# Refining a minibinder against a starvation-inducible DNA-binding protein

An aspartate near the start of a helix places a negative charge amid the small, nonpolar side chains of this site. It belongs to the target, the starvation-inducible DNA-binding protein from Solirubrobacterales. All structures and binding effects described here come from a model, and experiments might tell a different story.

Target sequence: MSTLSTDHHPTLRHADREAIGVELQAVLAILTDLALTGKHAHWNVQGPSFRALHLQLDELVDAWREAADTVAERAVALGHAPDGRIATIADQTPLPVLEAGPQLDRELLVALTRILTEAIGAIRERMDRLEDVDTVTADLLHGVVATLEEQTWMIRAQTA

Starting binder, 75 residues: DLTEAEIAAALRGFFFTGTPEDQARAQRAYEQLGRLSGRPPEEIFLETWLEARREGADDPDIFDRFLDRFLREFQ

Backbone model:
Amino acid sequence: MSTLSTDHHPTLRHADREAIGVELQAVLAILTDLALTGKHAHWNVQGPSFRALHLQLDELVDAWREAADTVAERAVALGHAPDGRIATIADQTPLPVLEAGPQLDRELLVALTRILTEAIGAIRERMDRLEDVDTVTADLLHGVVATLEEQTWMIRAQTA
Amino acid sequence: DLTEAEIAAALRGFFFTGTPEDQARAQRAYEQLGRLSGRPPEEIFLETWLEARREGADDPDIFDRFLDRFLREFQ
Repeated sequence: MSTLSTDHHPTLRHADREAIGVELQAVLAILTDLALTGKHAHWNVQGPSFRALHLQLDELVDAWREAADTVAERAVALGHAPDGRIATIADQTPLPVLEAGPQLDRELLVALTRILTEAIGAIRERMDRLEDVDTVTADLLHGVVATLEEQTWMIRAQTA
Repeated sequence: DLTEAEIAAALRGFFFTGTPEDQARAQRAYEQLGRLSGRPPEEIFLETWLEARREGADDPDIFDRFLDRFLREFQ
């Protein structure tokens, strides 16, 4: 049952588990989109900062994949089947899309800053709604957001 | 297509009993509501449930308040 919260979490009301599942699926879509976007940028970056950005983007992708796994495994622990299929991710993600083709390093830094800022805002909105539903899940999302904000600062610092 | 009463019953069955038949009826209800709205029904569920929860998480009528609000979003 793809929408089923199980009755295997004795401290959470069934409707609360469903709400958490919807929130975690939305966050999973965002983080999965980030990982794909980062790889696209990694393959296509050009310009004077190529070497630094090429390597940094792979590190970012690894971190975003780890965050996505953490979110997905929390959903599983609460009895949900997270949906990682590309069609679902494409339908659910609110993030802007990078251009196809070569990515000039200075323009890429600006685009990534915007994309990350939008990802953080979207995740924060969902995280804030969970504060009174399940503090354990909200705490997990606090860690994800803190990491993304640090990464955004590091990306933005390169646009100076 | 399901009537409003059938949709309400399907959602009630899913949240209270959760049998495979209840899940199937709830899924059909969600698919129909998705065709009627430009918004995903699961997001409307989320908004309306969390609002009802903020108004009184322990209220005995919380589910009725949620459901009434939820179904109005599709009218």

The aspartate is the target's Asp16. Its helix also presents His14, Ala15, Glu18, Ala19, Val22 and Glu23, with Arg13 in the preceding loop and Arg126, Arg129, Asp132 and Val133 nearby. The binder meets this surface mainly through helices 1 and 3. Each variant is built on the best design so far, called the working design, and compared with it. All mutations are in the binder.

## W49V and E51A

In binder helix 3, Trp49 lies against the target's Arg13 and Ala15 and hydrogen-bonds to Asp16, while Glu51 has no steady contact. Predicted affinity falls sharply with W49V and E51A, and the model cannot place the binder reliably. Valine lacks the indole's bulk and hydrogen-bond donor, but the pair does not reveal which mutation is responsible.

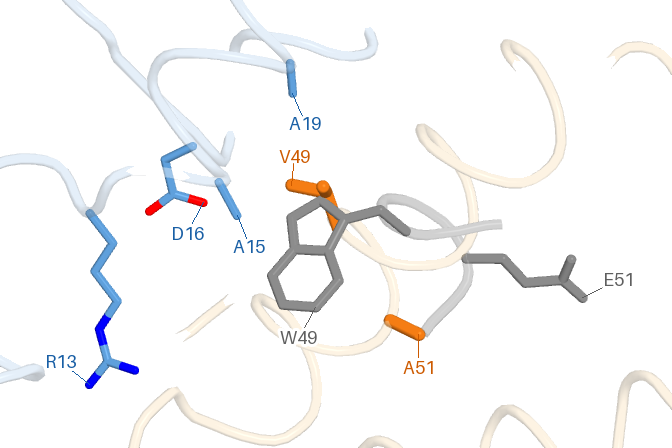
W49V and E51A beside target Arg13, Ala15, Asp16 and Ala19, with old side chains gray, new ones orange and target residues blue. Here and below, any dashes link polar atoms that lie close in one sampled model; some don't hold up in repeat predictions, and the text doesn't count them.

## F15P and R53Y

Binder Phe15, in helix 1, covers the target's His14, Ala15 and Glu18. Arg53, in helix 3, forms a salt bridge with target Asp16, touches Val133 and hydrogen-bonds to the Asp132 backbone. This variant is strongly disfavored by the calculation and has no dependable binding mode. Proline may distort the helix, and tyrosine cannot replace the positive charge.

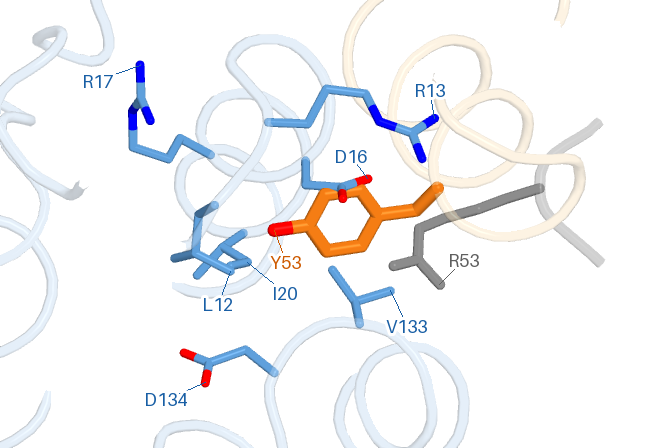
R53Y, overlaid on the earlier pose, near target Arg13, Asp16 and Val133.

## F15M and E42L

Here methionine replaces the binder's Phe15 ring, and leucine replaces Glu42, which rests on target Val22 from helix 3. Computed binding goes down.

The binder shifts. Leu42 still meets Val22, but Met15 contacts only Glu18, through packing and a backbone hydrogen bond. Binder Trp49 gains target Ala19 and Val133, while binder Arg53 comes close to the similarly charged target Arg13. Lost coverage of His14 and Ala15, along with that repulsion, may outweigh the gains.

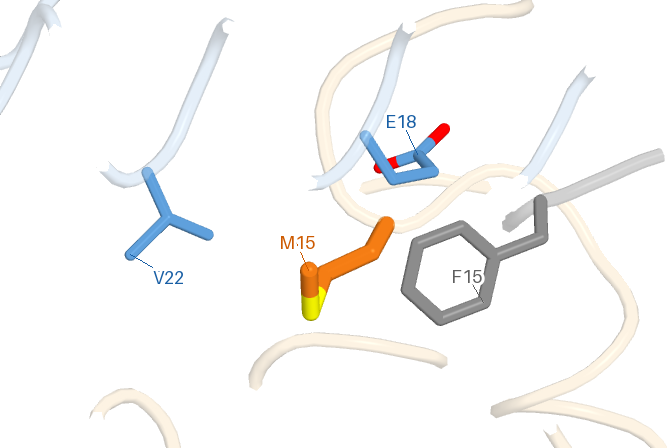
F15M near target Glu18 and Val22, with the old binder overlaid on the new pose.

## E42L and L46H

E42L, at the contact with target Val22, now accompanies a change to binder Leu46, which lies across Ala19, Val22 and Glu23. The pair is predicted to diminish binding greatly, leaving the binder's position uncertain. A polar histidine probably suits this largely nonpolar patch poorly, though Leu42 may share the blame.

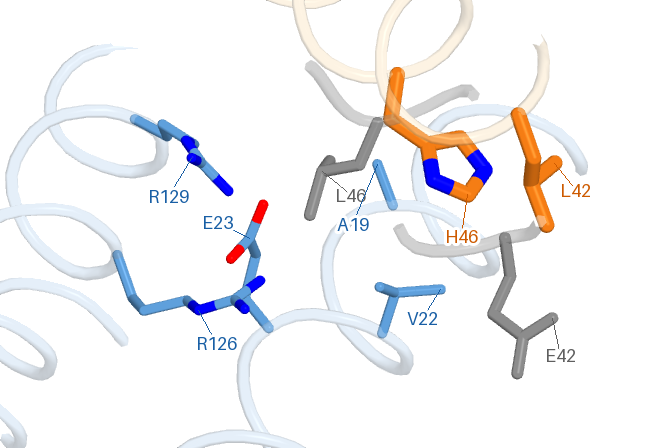
L46H and E42L with target Ala19, Val22, Glu23, Arg126 and Arg129.

## F14Y and L50F

Binder Phe14, in helix 1, touches the target's His14 and Glu18, and Leu50, in helix 3, touches Arg129. With F14Y and L50F, predicted affinity rises.

Tyr14 gives up His14 but keeps its packing on Glu18 and adds a hydrogen bond to it, as a hydroxyl can with a carboxylate. The larger Phe50 reaches Ala19 and Val133 as well as Arg129, plausibly burying more nonpolar surface. Either could account for the gain, and both enter the working design.

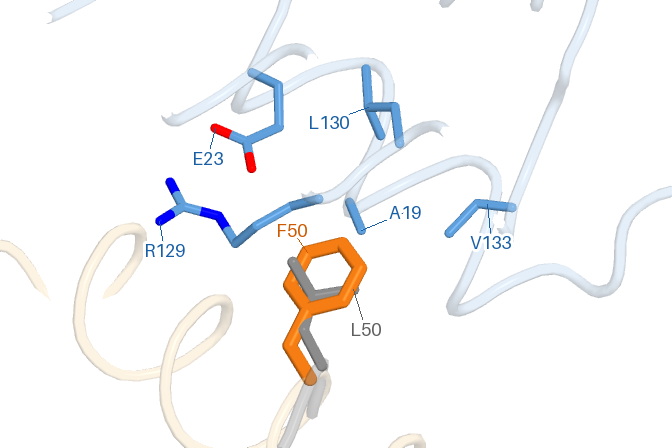
L50F among target Ala19, Glu23, Arg129, Leu130 and Val133.

## R53V and A57Y

Binder Arg53 now pairs with target Asp16 and touches Val133, with Arg13 close by. Ala57, in the following binder loop, makes a backbone hydrogen bond to Arg13. Computed binding drops steeply when they become valine and tyrosine, and no convincing complex emerges. Valine cannot form the salt bridge, and tyrosine may crowd the loop.

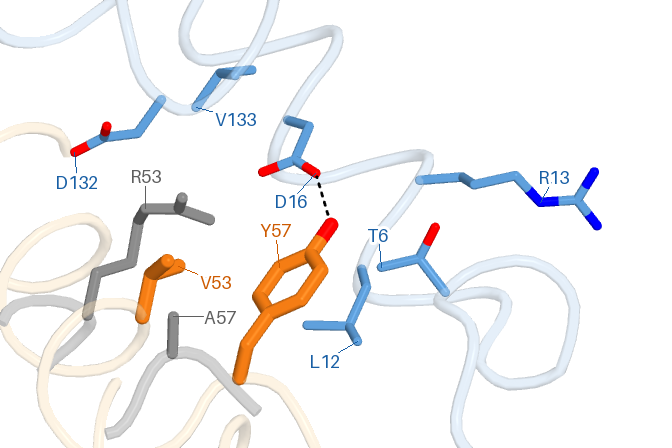
R53V and A57Y near target Leu12, Arg13, Asp16, Asp132 and Val133.

## L46N and A57W

These mutations alter binder Leu46, on the target's Ala19, Val22 and Glu23, and Ala57, beside Arg13. The calculation strongly disfavors them and settles on no clear arrangement. Asparagine puts a polar amide on a nonpolar contact, while tryptophan may need more room than the loop offers.

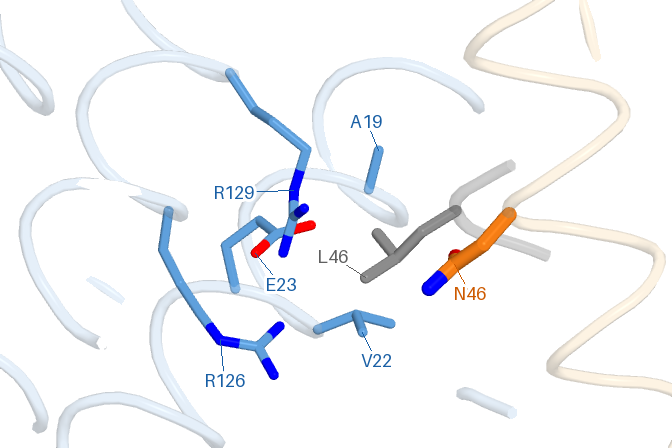
L46N facing target Ala19, Val22 and Glu23, with Arg126 and Arg129 also drawn.

## E42D and A52S

E42D shortens the binder side chain that touches target Val22. A52S adds a hydroxyl at a helix 3 position with no steady target contact. Together they are predicted to boost binding.

The contacts do not explain why. Asp42 keeps Val22 but sits near the negative charge of target Glu18, and Ser52 forms no lasting contact. Both mutations pass into the working design.

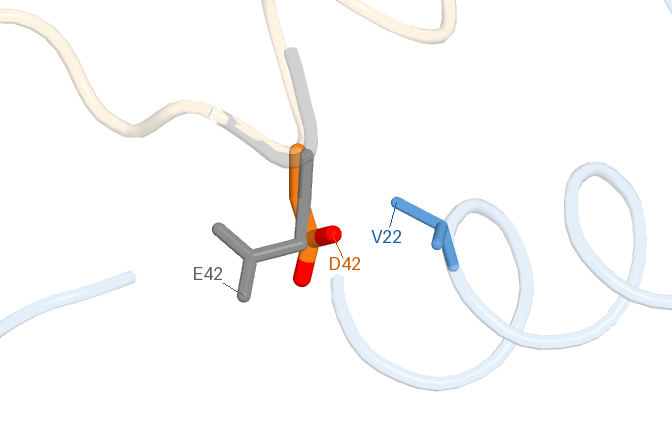
E42D next to target Val22.

## F15V and R53Q

Binder Phe15 lies on the target's Ala15 and Glu18, with a backbone hydrogen bond to His14, and Arg53 still contacts Asp16 and Val133. Predicted affinity falls a long way with F15V and R53Q, and the binder cannot be placed with confidence. Valine offers less surface than the ring, and neutral glutamine cannot preserve the salt bridge to Asp16.

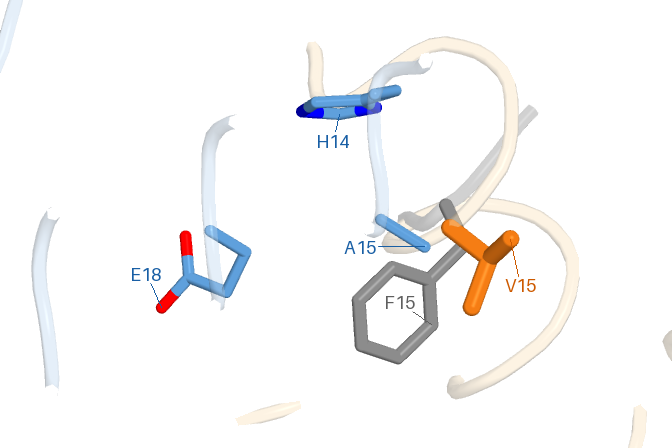
F15V, overlaid on the earlier pose, with target His14, Ala15 and Glu18.

## W49R and I62M

Binder Trp49 retains its contacts with target Arg13, Ala15 and Asp16, while Ile62, in helix 4, only grazes Arg13. Swapping in arginine and methionine sends computed binding far down, with no reliable structure for the complex. Arg49 would bring positive charge close to target Arg13, and Met62 might disturb the binder's own packing.

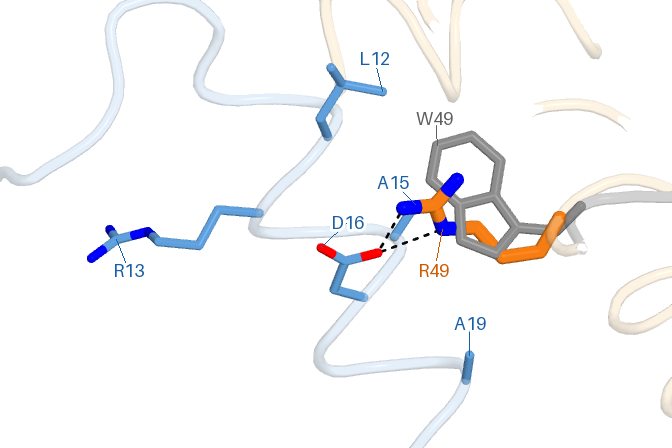
W49R beside target Leu12, Arg13, Ala15, Asp16 and Ala19.

## L46M and W49F

Both mutations keep hydrophobic side chains on helix 3, where Leu46 meets the target's Ala19, Val22 and Glu23, and Trp49 meets Arg13, Ala15 and Asp16. The variant is heavily disfavored by the calculation, and its docking is unresolved. Shape may matter as much as hydrophobicity: methionine is more flexible than leucine, and phenylalanine keeps a bulky ring without the hydrogen bond.

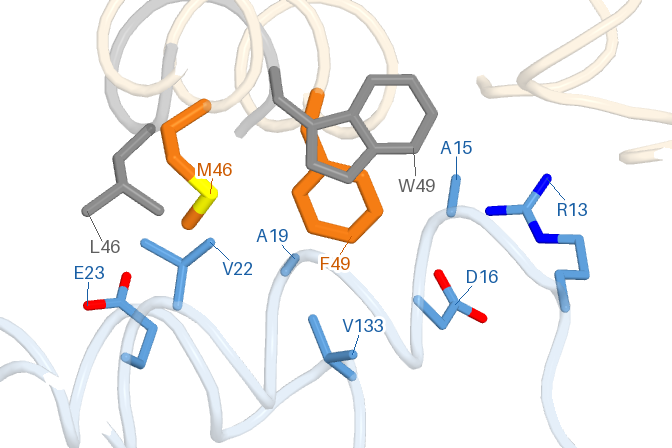
W49F and L46M with target Arg13, Ala15, Asp16, Ala19, Val22, Glu23 and Val133.

## E43Q and F45L

On binder helix 3, Glu43 forms a salt bridge with target Arg126, and Phe45 spans Glu18, Ala19 and Val22. E43Q and F45L are predicted to diminish binding severely, with no well-defined complex. Leucine may cover the target helix less fully than the ring, an effect that cannot be separated here from the lost charge.

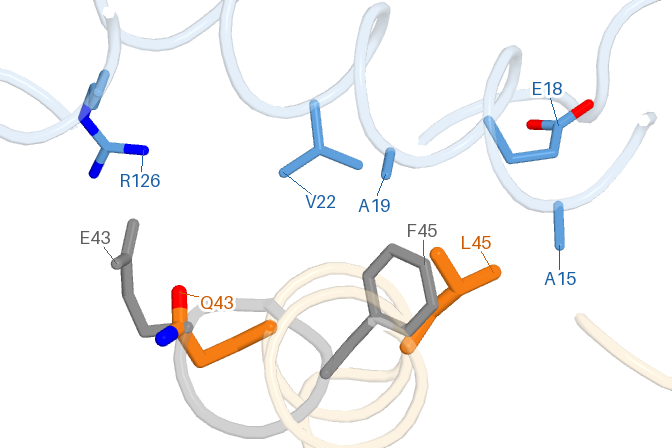
F45L and E43Q near target Ala15, Glu18, Ala19, Val22 and Arg126.

## F16R and I62V

Binder Phe16, in helix 1, brushes the target's His14, and Ile62 brushes Arg13. Computed binding stays about the same with F16R and I62V. Neither new side chain holds a target contact, although binder Arg53 regains its hydrogen bond to the Asp132 backbone. These positions seem peripheral in this pose, and the working design is unchanged.

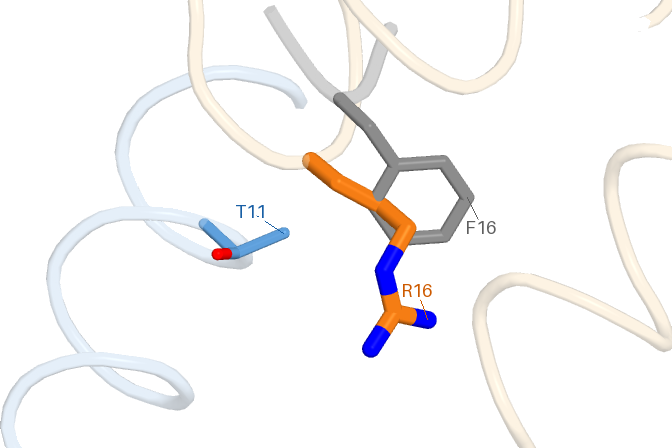
F16R near target Thr11.

## E43Q and F50E

E43Q, at the salt bridge to target Arg126, now joins a change to binder Phe50, which covers Ala19, Arg129 and Val133. Predicted affinity plunges, and the model finds no trustworthy placement. Glutamate might pair with Arg129, but it would also put a charge against nonpolar Ala19 and Val133, a likely cost.

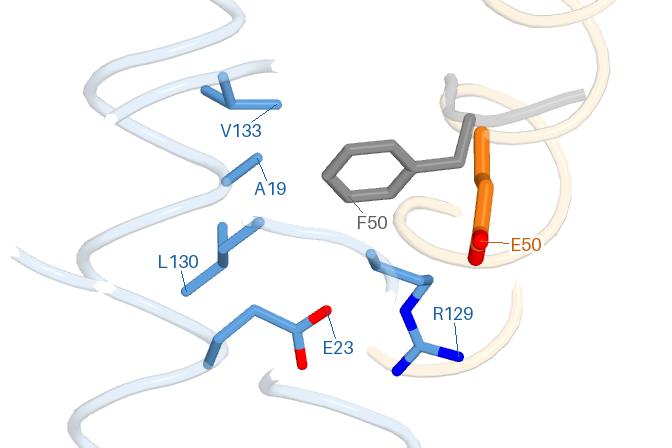
F50E, overlaid on the earlier pose, among target Ala19, Glu23, Arg129, Leu130 and Val133.

## D42E and W49V

D42E restores glutamate where binder Asp42 touches target Val22 and sits near Glu18. W49V removes the indole that contacts Arg13, Ala15 and Asp16. The variant is favored by the calculation and becomes the working design.

The binder shifts. Val49 packs against the target's Ala15, Asp16 and Ala19 and makes a backbone hydrogen bond to Arg13. Glu42 keeps Val22 without the close approach to Glu18. Binder Tyr14 gains target Ala15, and Phe15 gains Arg13 and a backbone-to-backbone hydrogen bond with His14. In exchange, Tyr14 loses its hydrogen bond to Glu18, Phe15 leaves Glu18, and Glu43 loses its salt bridge to Arg126.

The smaller valine may let the helix settle differently, and relief of charge repulsion may help. W49V also appears in the strongly disfavored first variant, which lacks Tyr14, Phe50 and Ser52 and carries E51A, so its effect probably depends on the surrounding sequence.

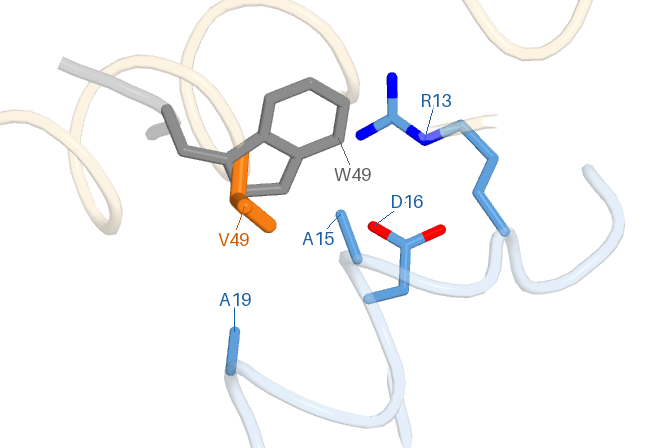
W49V with target Arg13, Ala15, Asp16 and Ala19.

## A57V and D58N

In the binder loop, Ala57 now lightly touches target Arg13, while Asp58 rests on Pro10 and hydrogen-bonds to the Thr11 backbone. With A57V and D58N, computed binding goes down sharply and the arrangement becomes uncertain. Branched valine may strain the loop, and asparagine may accept the hydrogen bond less well than aspartate.

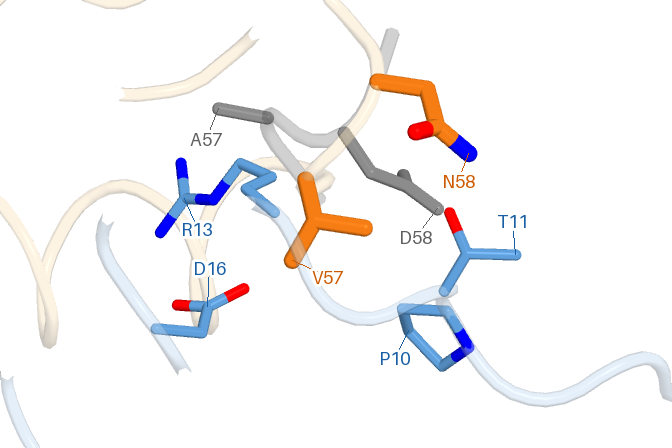
D58N and A57V, overlaid on the earlier pose, near target Pro10, Thr11, Arg13 and Asp16.

## The resulting design

The best design is the one produced by D42E and W49V: DLTEAEIAAALRGYFFTGTPEDQARAQRAYEQLGRLSGRPPEEIFLETVFESRREGADDPDIFDRFLDRFLREFQ

It differs from the start by F14Y, W49V, L50F and A52S, and its predicted affinity is far higher. In its confidently modelled interface, binder Ser52 hydrogen-bonds to target Arg13, Phe16 packs against that same arginine, and Phe50 contacts Glu23, Arg129 and Val133.

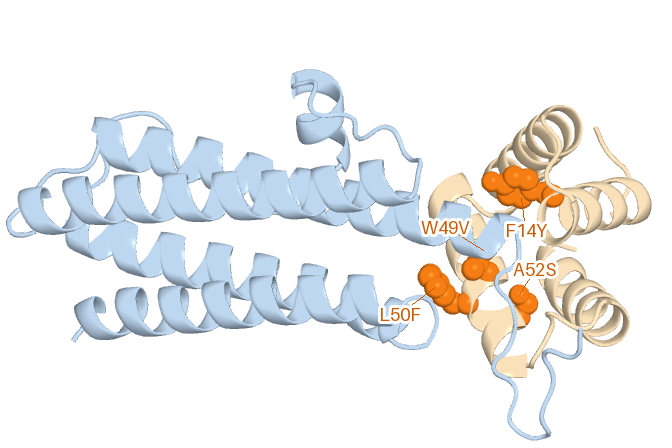
The final complex, with the target pale blue, the binder pale orange and side chains that differ from the start as orange spheres.

## What this target wants from a binder

The predictions favor a nonpolar face on binder helix 3, with Phe45 and Leu46 over the target's Ala19 and Val22, and an aromatic ring at position 50 reaching Arg129 and Val133. Position 49 accommodates tryptophan or, in the right context, compact valine. On helix 1, the model favors aromatic residues at positions 14 and 15, near the target's His14 and Ala15.

Around this core, the predictions favor binder Arg53 paired with target Asp16, a small Ala57, and Asp58 against the Thr11 backbone. Position 42 takes either acidic residue, and the salt bridge from binder Glu43 to target Arg126 appears dispensable in the final pose.

The calculation disfavors variants with polar residues at binder positions 46 or 50, arginine at 49, a neutral residue at 53, more bulk at 57 or no ring at 15. Because every variant changes two residues, these preferences are inferences from pairs, and any one mutation may behave differently alone.